# Designing a minibinder against a bacterial RNA 2',3'-cyclic phosphodiesterase

The target was a bacterial RNA 2',3'-cyclic phosphodiesterase, an enzyme that opens cyclic phosphates at RNA ends. The site spanned several strands and adjoining loops, with both aromatic and basic side chains.

Target sequence: MQIRLFLGLKPNPTQMHSLVVMQQQLAGMGRPVPADNLHMTLFFLGTIEQADADVFVSAIDSQCWQSYSVTFGQLRLWRKPKILCLAGTASDSRLQSSVAEIRAIAKTVALQDPFTAFTPHITLMRKATALPEDSCNLLPEPLIIEAESMHLFQSVSHESGVEYQIIKSWPLRH

Starting binder: QSWWQRFMKLARAIRNNEEDQAAYFAQLKRLIEEQRKQAGGDDAQEDFADDLMFLLQQAFPQFFDDDDDQQ

The 71-residue binder had three helices and met the target mainly through the first and third. Every structure and binding effect described here was computed, and none was measured. Each step applied three mutations together to the template, the best design so far, so explanations involving any single mutation are inferences.

## 1. Binder positions 4, 60 and 67

Trp4→His, Phe60→Asp and Asp67→Trp were predicted to be severely damaging. In the first helix, Trp4 had lain against target Phe44, Gly46 and Thr47; the smaller, more polar histidine no longer reached Phe44. In the tail, Asp60 lost a faint contact with target Phe115, while Trp67 met target Lys80. Poorer cover of the target's aromatic rings may explain the drop.

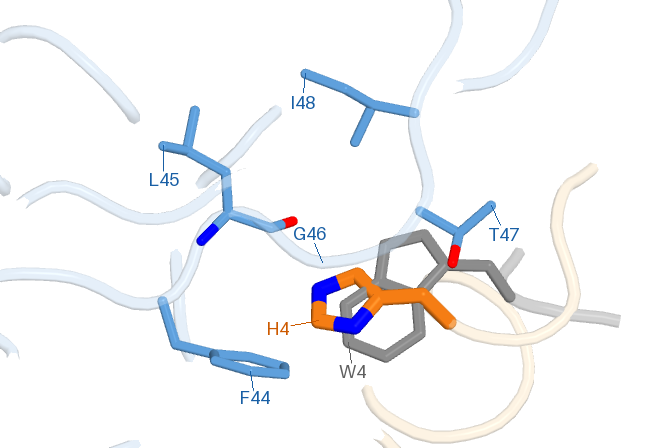
Trp4→His near target Phe44, Gly46 and Thr47, with the old side chain gray, the new one orange and target residues blue. Dashes in these pictures mark polar contacts in a single prediction; the text follows the consensus of the predictions, so the two can differ.

## 2. Binder positions 46, 51 and 67

With Glu46→Phe, Asp51→Thr and Asp67→Ile, the design scored far below the template. Two salt bridges from the third helix disappeared: Phe46 merely rested against target Lys127, and Thr51 offered target Arg126 only a hydrogen bond. Ile67, like the aspartate, grazed target Arg79. Removing acids from this basic patch was the likely cost.

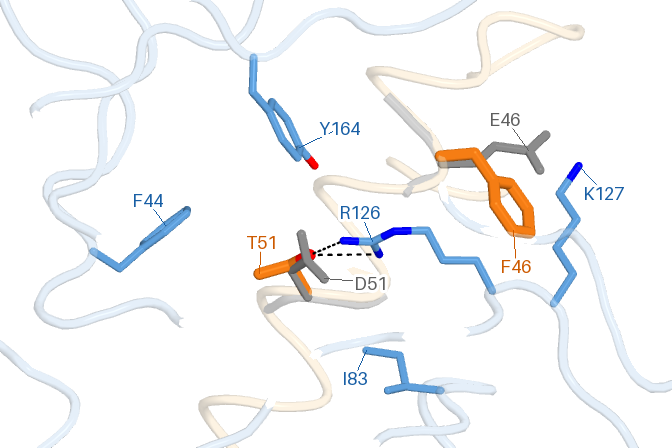
Asp51→Thr and Glu46→Phe beside target Arg126 and Lys127.

## 3. Binder positions 43, 46 and 69

Asp43→Gly, Glu46→Asn and Asp69→Glu were predicted to be tolerated, leaving the template unchanged. Gly43 gave up a salt bridge to target Arg31, and Asn46 held target Lys127 by a hydrogen bond instead of a salt bridge. The longer Glu69 stayed on target Trp78 and paired with target Arg76, perhaps offsetting those losses.

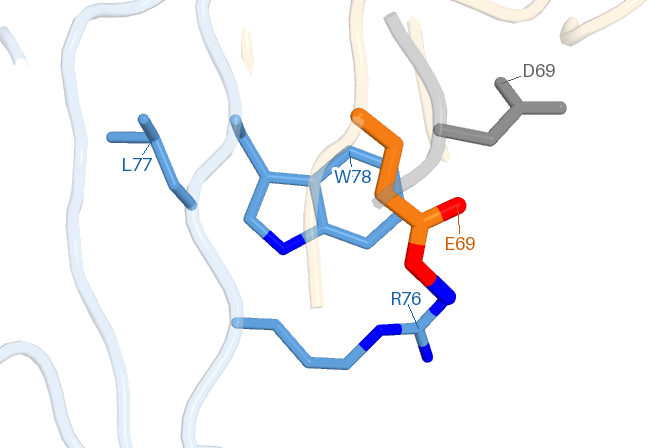
Asp69→Glu with target Arg76, Leu77 and Trp78.

## 4. Binder positions 43, 48 and 50

The variant carrying Asp43→Asn, Phe48→Asp and Asp50→Asn was expected to be a weaker binder. Phe48, in the third helix, had lain against target Arg4 and Phe44; aspartate formed a salt bridge with the arginine but left the ring. The asparagines dropped salt bridges to target Arg31 and Lys127. One new ion pair apparently could not repay these losses.

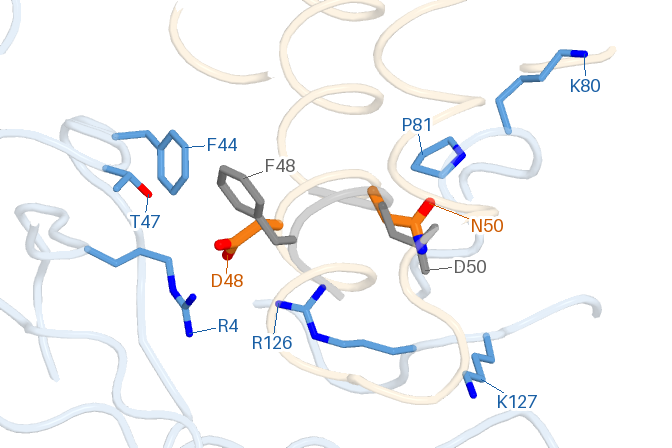
Asp50→Asn and Phe48→Asp among target Arg4, Phe44, Pro81 and Lys127.

## 5. Binder positions 15, 55 and 68

Arg15→His, Leu55→Phe and Asp68→Val scored level with the template and were not kept. Phe55 preserved leucine's contacts with target Phe44 and Phe115 and added His121, suggesting room for a larger hydrophobic group. His15 kept a hydrogen bond to the target's Pro114 backbone but lost one to Thr116. Val68 shifted from target Lys80 to Arg79.

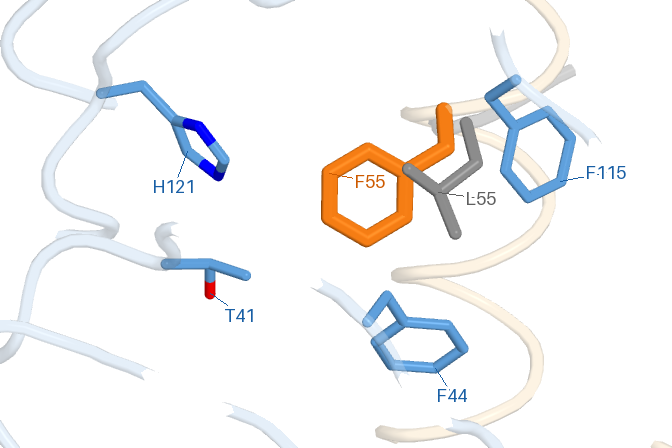
Leu55→Phe among target Phe44, Phe115 and His121.

## 6. Binder positions 7, 47 and 59

Phe7→Lys, Asp47→Gln and Ala59→Ile were expected to give a much weaker binder. Asp47 had formed salt bridges with both Arg31 and Arg126 of the target. Neutral glutamine lost both, plausibly a major cost despite a new hydrogen bond to target Tyr164. Lys7 lost a light contact with target Phe115, while Ile59 touched that ring and neighboring Pro114.

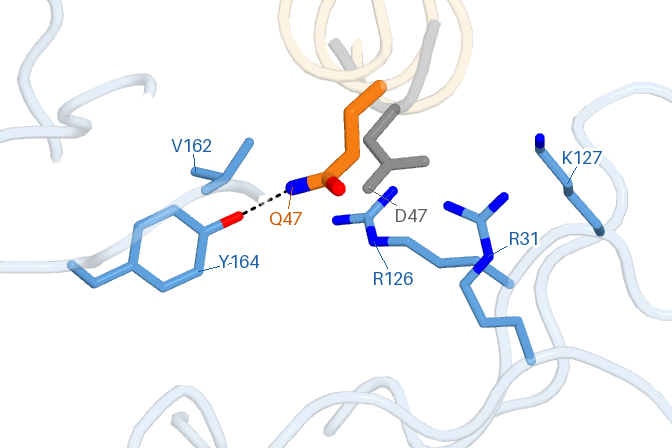
Asp47→Gln near target Arg31, Arg126 and Tyr164.

## 7. Binder positions 45, 46 and 52

Gln45→Glu, Glu46→Asp and Leu52→Ile were predicted to be highly damaging. Gln45 had hydrogen-bonded to target Arg4, but Glu45 lay against target Arg31, while Asp46 took Arg4 and abandoned target Lys127. Binder Asp50 also lost its salt bridge to Lys127. Although Ile52 gained firmer contact with target Phe44, the exchange of partners suggested an unfavorable shift of the third helix.

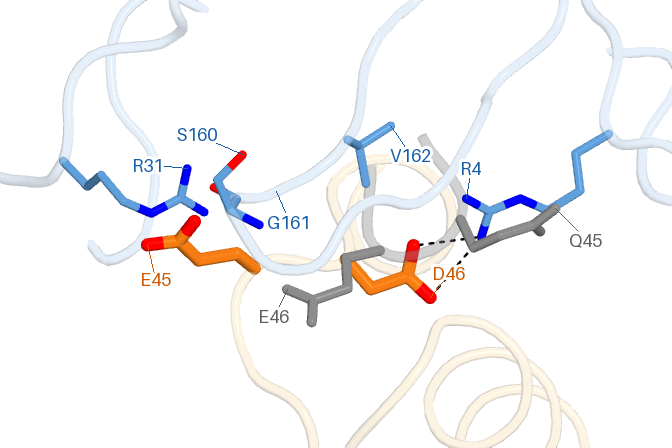
Gln45→Glu and Glu46→Asp near target Arg4 and Arg31, with the old binder overlaid on the new pose.

## 8. Binder positions 11, 46 and 47

The combination of Ala11→Ile, Glu46→Met and Asp47→Ala scored below the template. Ile11 touched target Pro114, as alanine had. Met46 only brushed target Lys127, and Ala47 stayed against target Arg126 without either of aspartate's salt bridges. As in step 2, nonpolar side chains seemed poor partners for these positive charges.

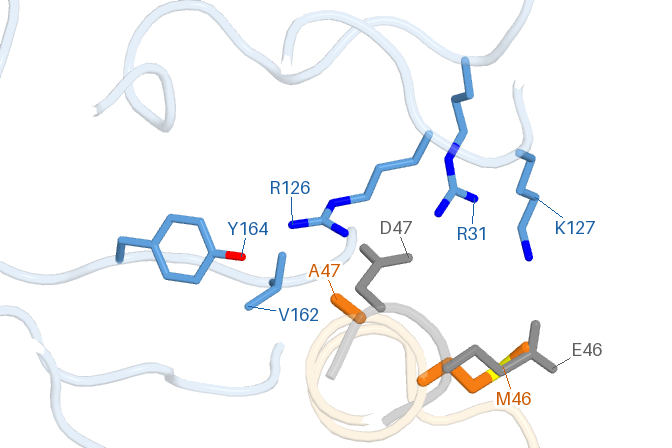
Asp47→Ala and Glu46→Met facing target Arg31, Arg126 and Lys127.

## 9. Binder positions 4, 59 and 71

Trp4→Phe, Ala59→Asn and Gln71→Asn were predicted to be advantageous, and this design became the template. Phe4 retained tryptophan's contacts with target Phe44, Gly46 and Thr47. At the end of the third helix, Asn59 stayed on target Phe115 and added hydrogen bonds to the backbone of Thr116 and Ala117. Terminal Asn71, previously a glancing contact, hydrogen-bonded to target Arg76. Adding polar bonds while keeping hydrophobic cover may have outweighed the loss of binder Asp50's salt bridge.

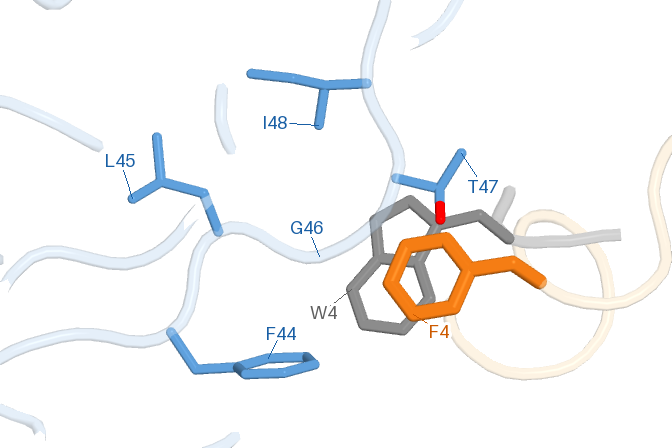
Trp4→Phe against target Phe44, Gly46 and Thr47.

## 10. Binder positions 54, 59 and 71

Phe54→Tyr, Asn59→Arg and Asn71→Tyr were predicted to be tolerated, without displacing the template. Tyr54 stayed among target Trp78, Pro81, Ile83 and His121 and added a hydrogen bond to the histidine. Arg59 lost asparagine's backbone bonds, and Tyr71 traded a hydrogen bond for packing against target Gln74 and Arg76. Gains and losses may have cancelled.

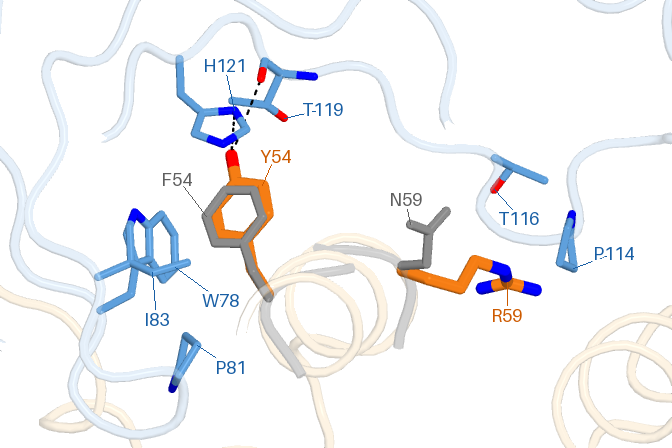
Phe54→Tyr and Asn59→Arg near target Trp78, Thr116 and His121.

## 11. Binder positions 2, 4 and 50

A weaker binder was expected from Ser2→Pro, Phe4→Met and Asp50→Thr. Flexible Met4 only skimmed target Thr47, giving up the ring's contacts with Phe44 and Gly46, which was the likeliest cause. Pro2 lost a marginal contact with target Gln2, and Thr50 rested on target Pro81 just as aspartate had.

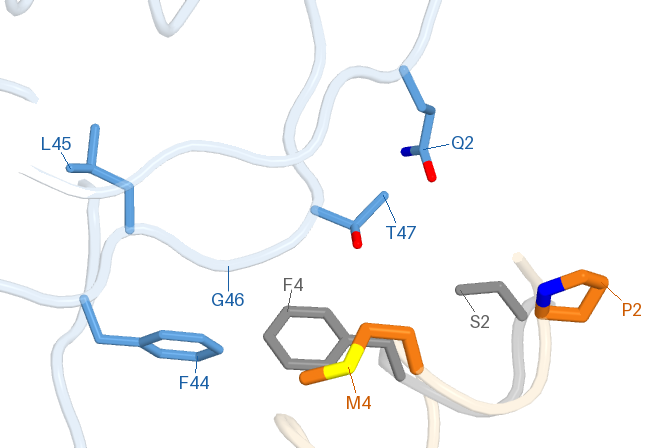
Phe4→Met and Ser2→Pro near target Gln2, Phe44 and Thr47.

## 12. Binder positions 15, 42 and 59

Arg15→Lys, Asp42→Asn and Asn59→Ser scored about the same as the template, which was retained. Ser59 still hydrogen-bonded to the backbone of target Thr116 and Ala117, so a smaller polar group seemed able to do that job. Lys15 stayed against target Pro114 without arginine's hydrogen bonds, and Asn42 lost only a faint contact with target Ser157.

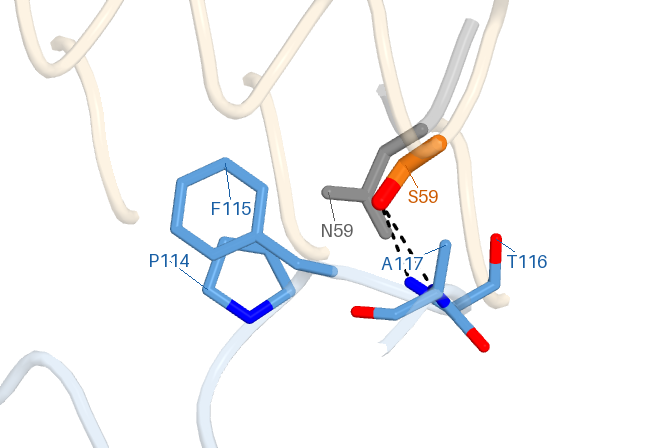
Asn59→Ser beside target Phe115, Thr116 and Ala117.

## 13. Binder positions 45, 48 and 69

Gln45→Glu, Phe48→Tyr and Asp69→Val were expected to give a stronger binder and were carried into the template. Glu45 turned a hydrogen bond with target Arg4 into a salt bridge, unlike in step 7, where neighboring Glu46 had also changed. Tyr48 kept its ring against target Arg4 and Phe44 while adding hydrogen bonds to the side chain and backbone of target Thr47. Val69 gave up a salt bridge to target Arg76 but packed against it and Trp78. The new polar bonds plausibly drove the gain.

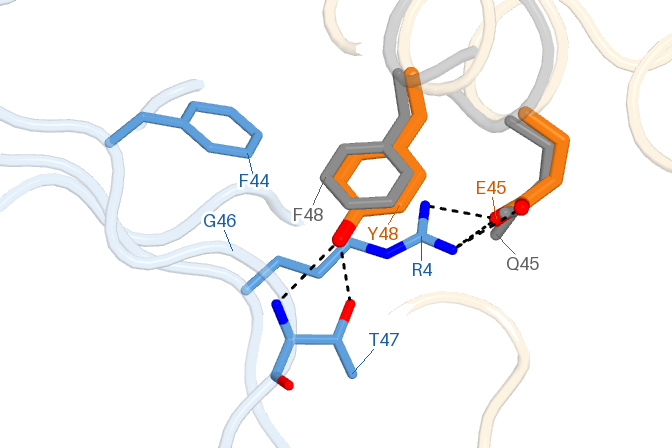
Phe48→Tyr and Gln45→Glu with target Arg4, Phe44 and Thr47.

## 14. Binder positions 15, 38 and 67

Arg15→Gln, Gln38→Lys and Asp67→Gln were predicted to be neutral and were not adopted. Gln15 remained against target Pro114 and added a hydrogen bond to its backbone. Position 38, in the second helix, stayed clear of the target. Position 67 bonded to target Arg79 through its own backbone, which either side chain allowed.

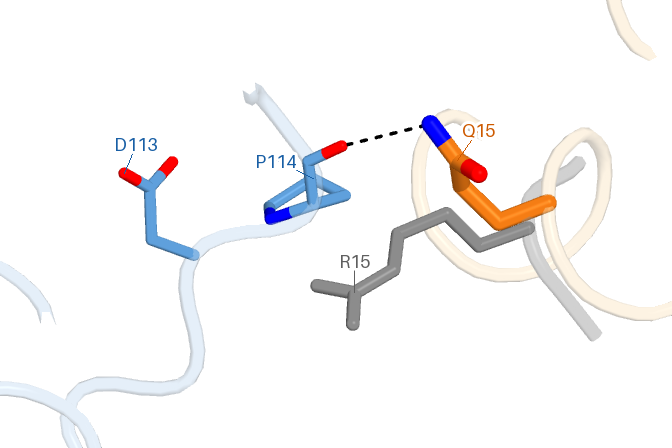
Arg15→Gln beside target Asp113 and Pro114.

## 15. Binder positions 4, 11 and 48

With Phe4→Tyr, Ala11→Phe and Tyr48→Ile, the design scored below the template. Ile48 kept only target Arg4, losing Phe44 and the hydrogen bonds to Thr47. Tyr4 still touched target Phe44 and Gly46 but not Leu45 or Thr47. Phe11 met target Pro114 and Phe115, as alanine had. A looser hold on the target's Phe44–Thr47 strand probably contributed.

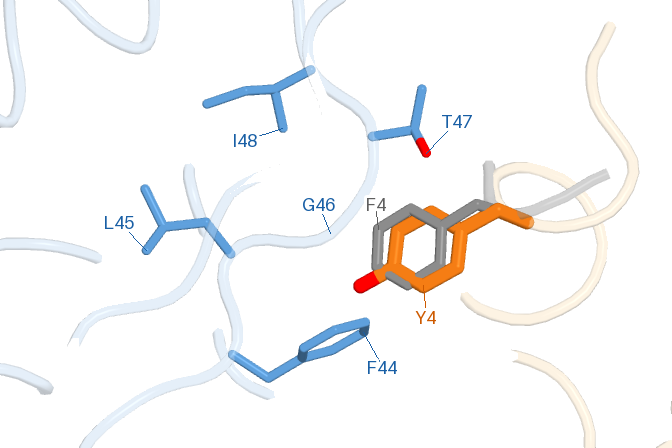
Phe4→Tyr along target Phe44, Leu45, Gly46 and Thr47.

## 16. Binder positions 2, 4 and 5

Ser2→Glu, Phe4→Pro and Gln5→Leu were predicted to be damaging. Pro4 kept only Thr47 from the target strand that phenylalanine had covered. Leu5 exchanged a hydrogen bond to that threonine's backbone for packing on target Gln2, Thr47, Ile48 and Glu49, while Glu2 hardly reached the target. The added packing apparently did not replace the ring.

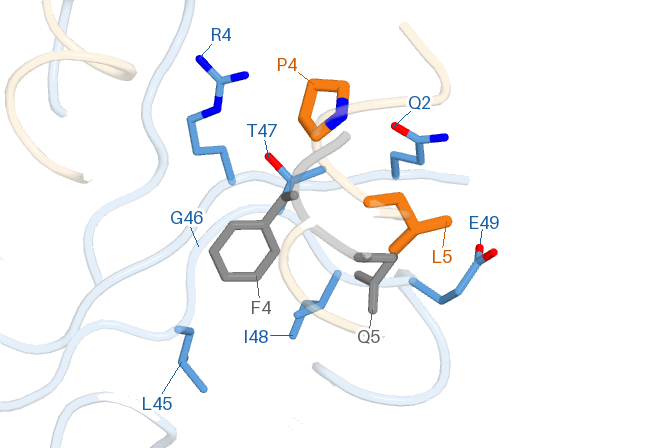
Phe4→Pro and Gln5→Leu near target Gln2, Thr47, Ile48 and Glu49.

## The best design

The best design came from step 13. It combined Trp4→Phe, Gln45→Glu, Phe48→Tyr, Ala59→Asn, Asp69→Val and Gln71→Asn, scored above the start and had a confidently predicted interface.

Final binder: QSWFQRFMKLARAIRNNEEDQAAYFAQLKRLIEEQRKQAGGDDAEEDYADDLMFLLQQNFPQFFDDDDVQN

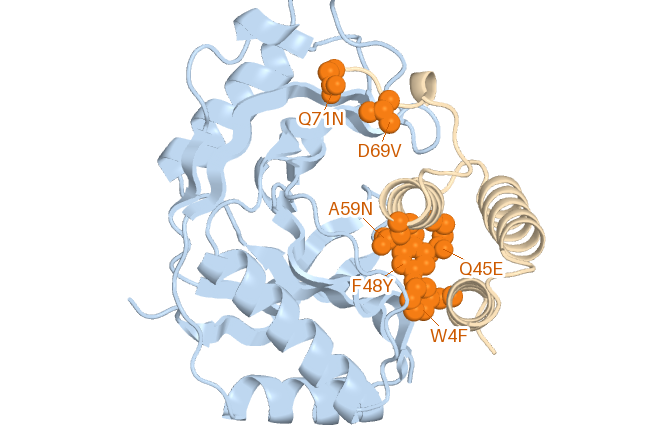
The whole final complex, with the target pale blue, the binder pale orange and side chains that differ from the start as orange spheres.

## What the target wants

The predictions favored rings against the target's Phe44–Thr47 strand: phenylalanine at binder position 4 and tyrosine at 48. Designs with His, Met, Pro or Tyr at 4, or Asp or Ile at 48, all scored lower, though always alongside other mutations. An aromatic at binder position 54 suited the pocket by target Trp78 and His121, and a large hydrophobic residue at 55 spanned target Phe44 and Phe115.

They also favored acids facing the target's basic residues: binder Asp47 for Arg31 and Arg126, Asp51 for Arg126, Glu46 for Lys127 and Glu45 for Arg4. The changes to avoid appeared to be removing the charge at 47 or 51, or breaking position 46's polar link to Lys127.

Asparagine or serine at binder position 59 could bond to the target's Thr116–Ala117 backbone, although that bonding did not seem essential. Binder position 15 was permissive, accepting histidine, lysine and glutamine in designs with little predicted change in binding.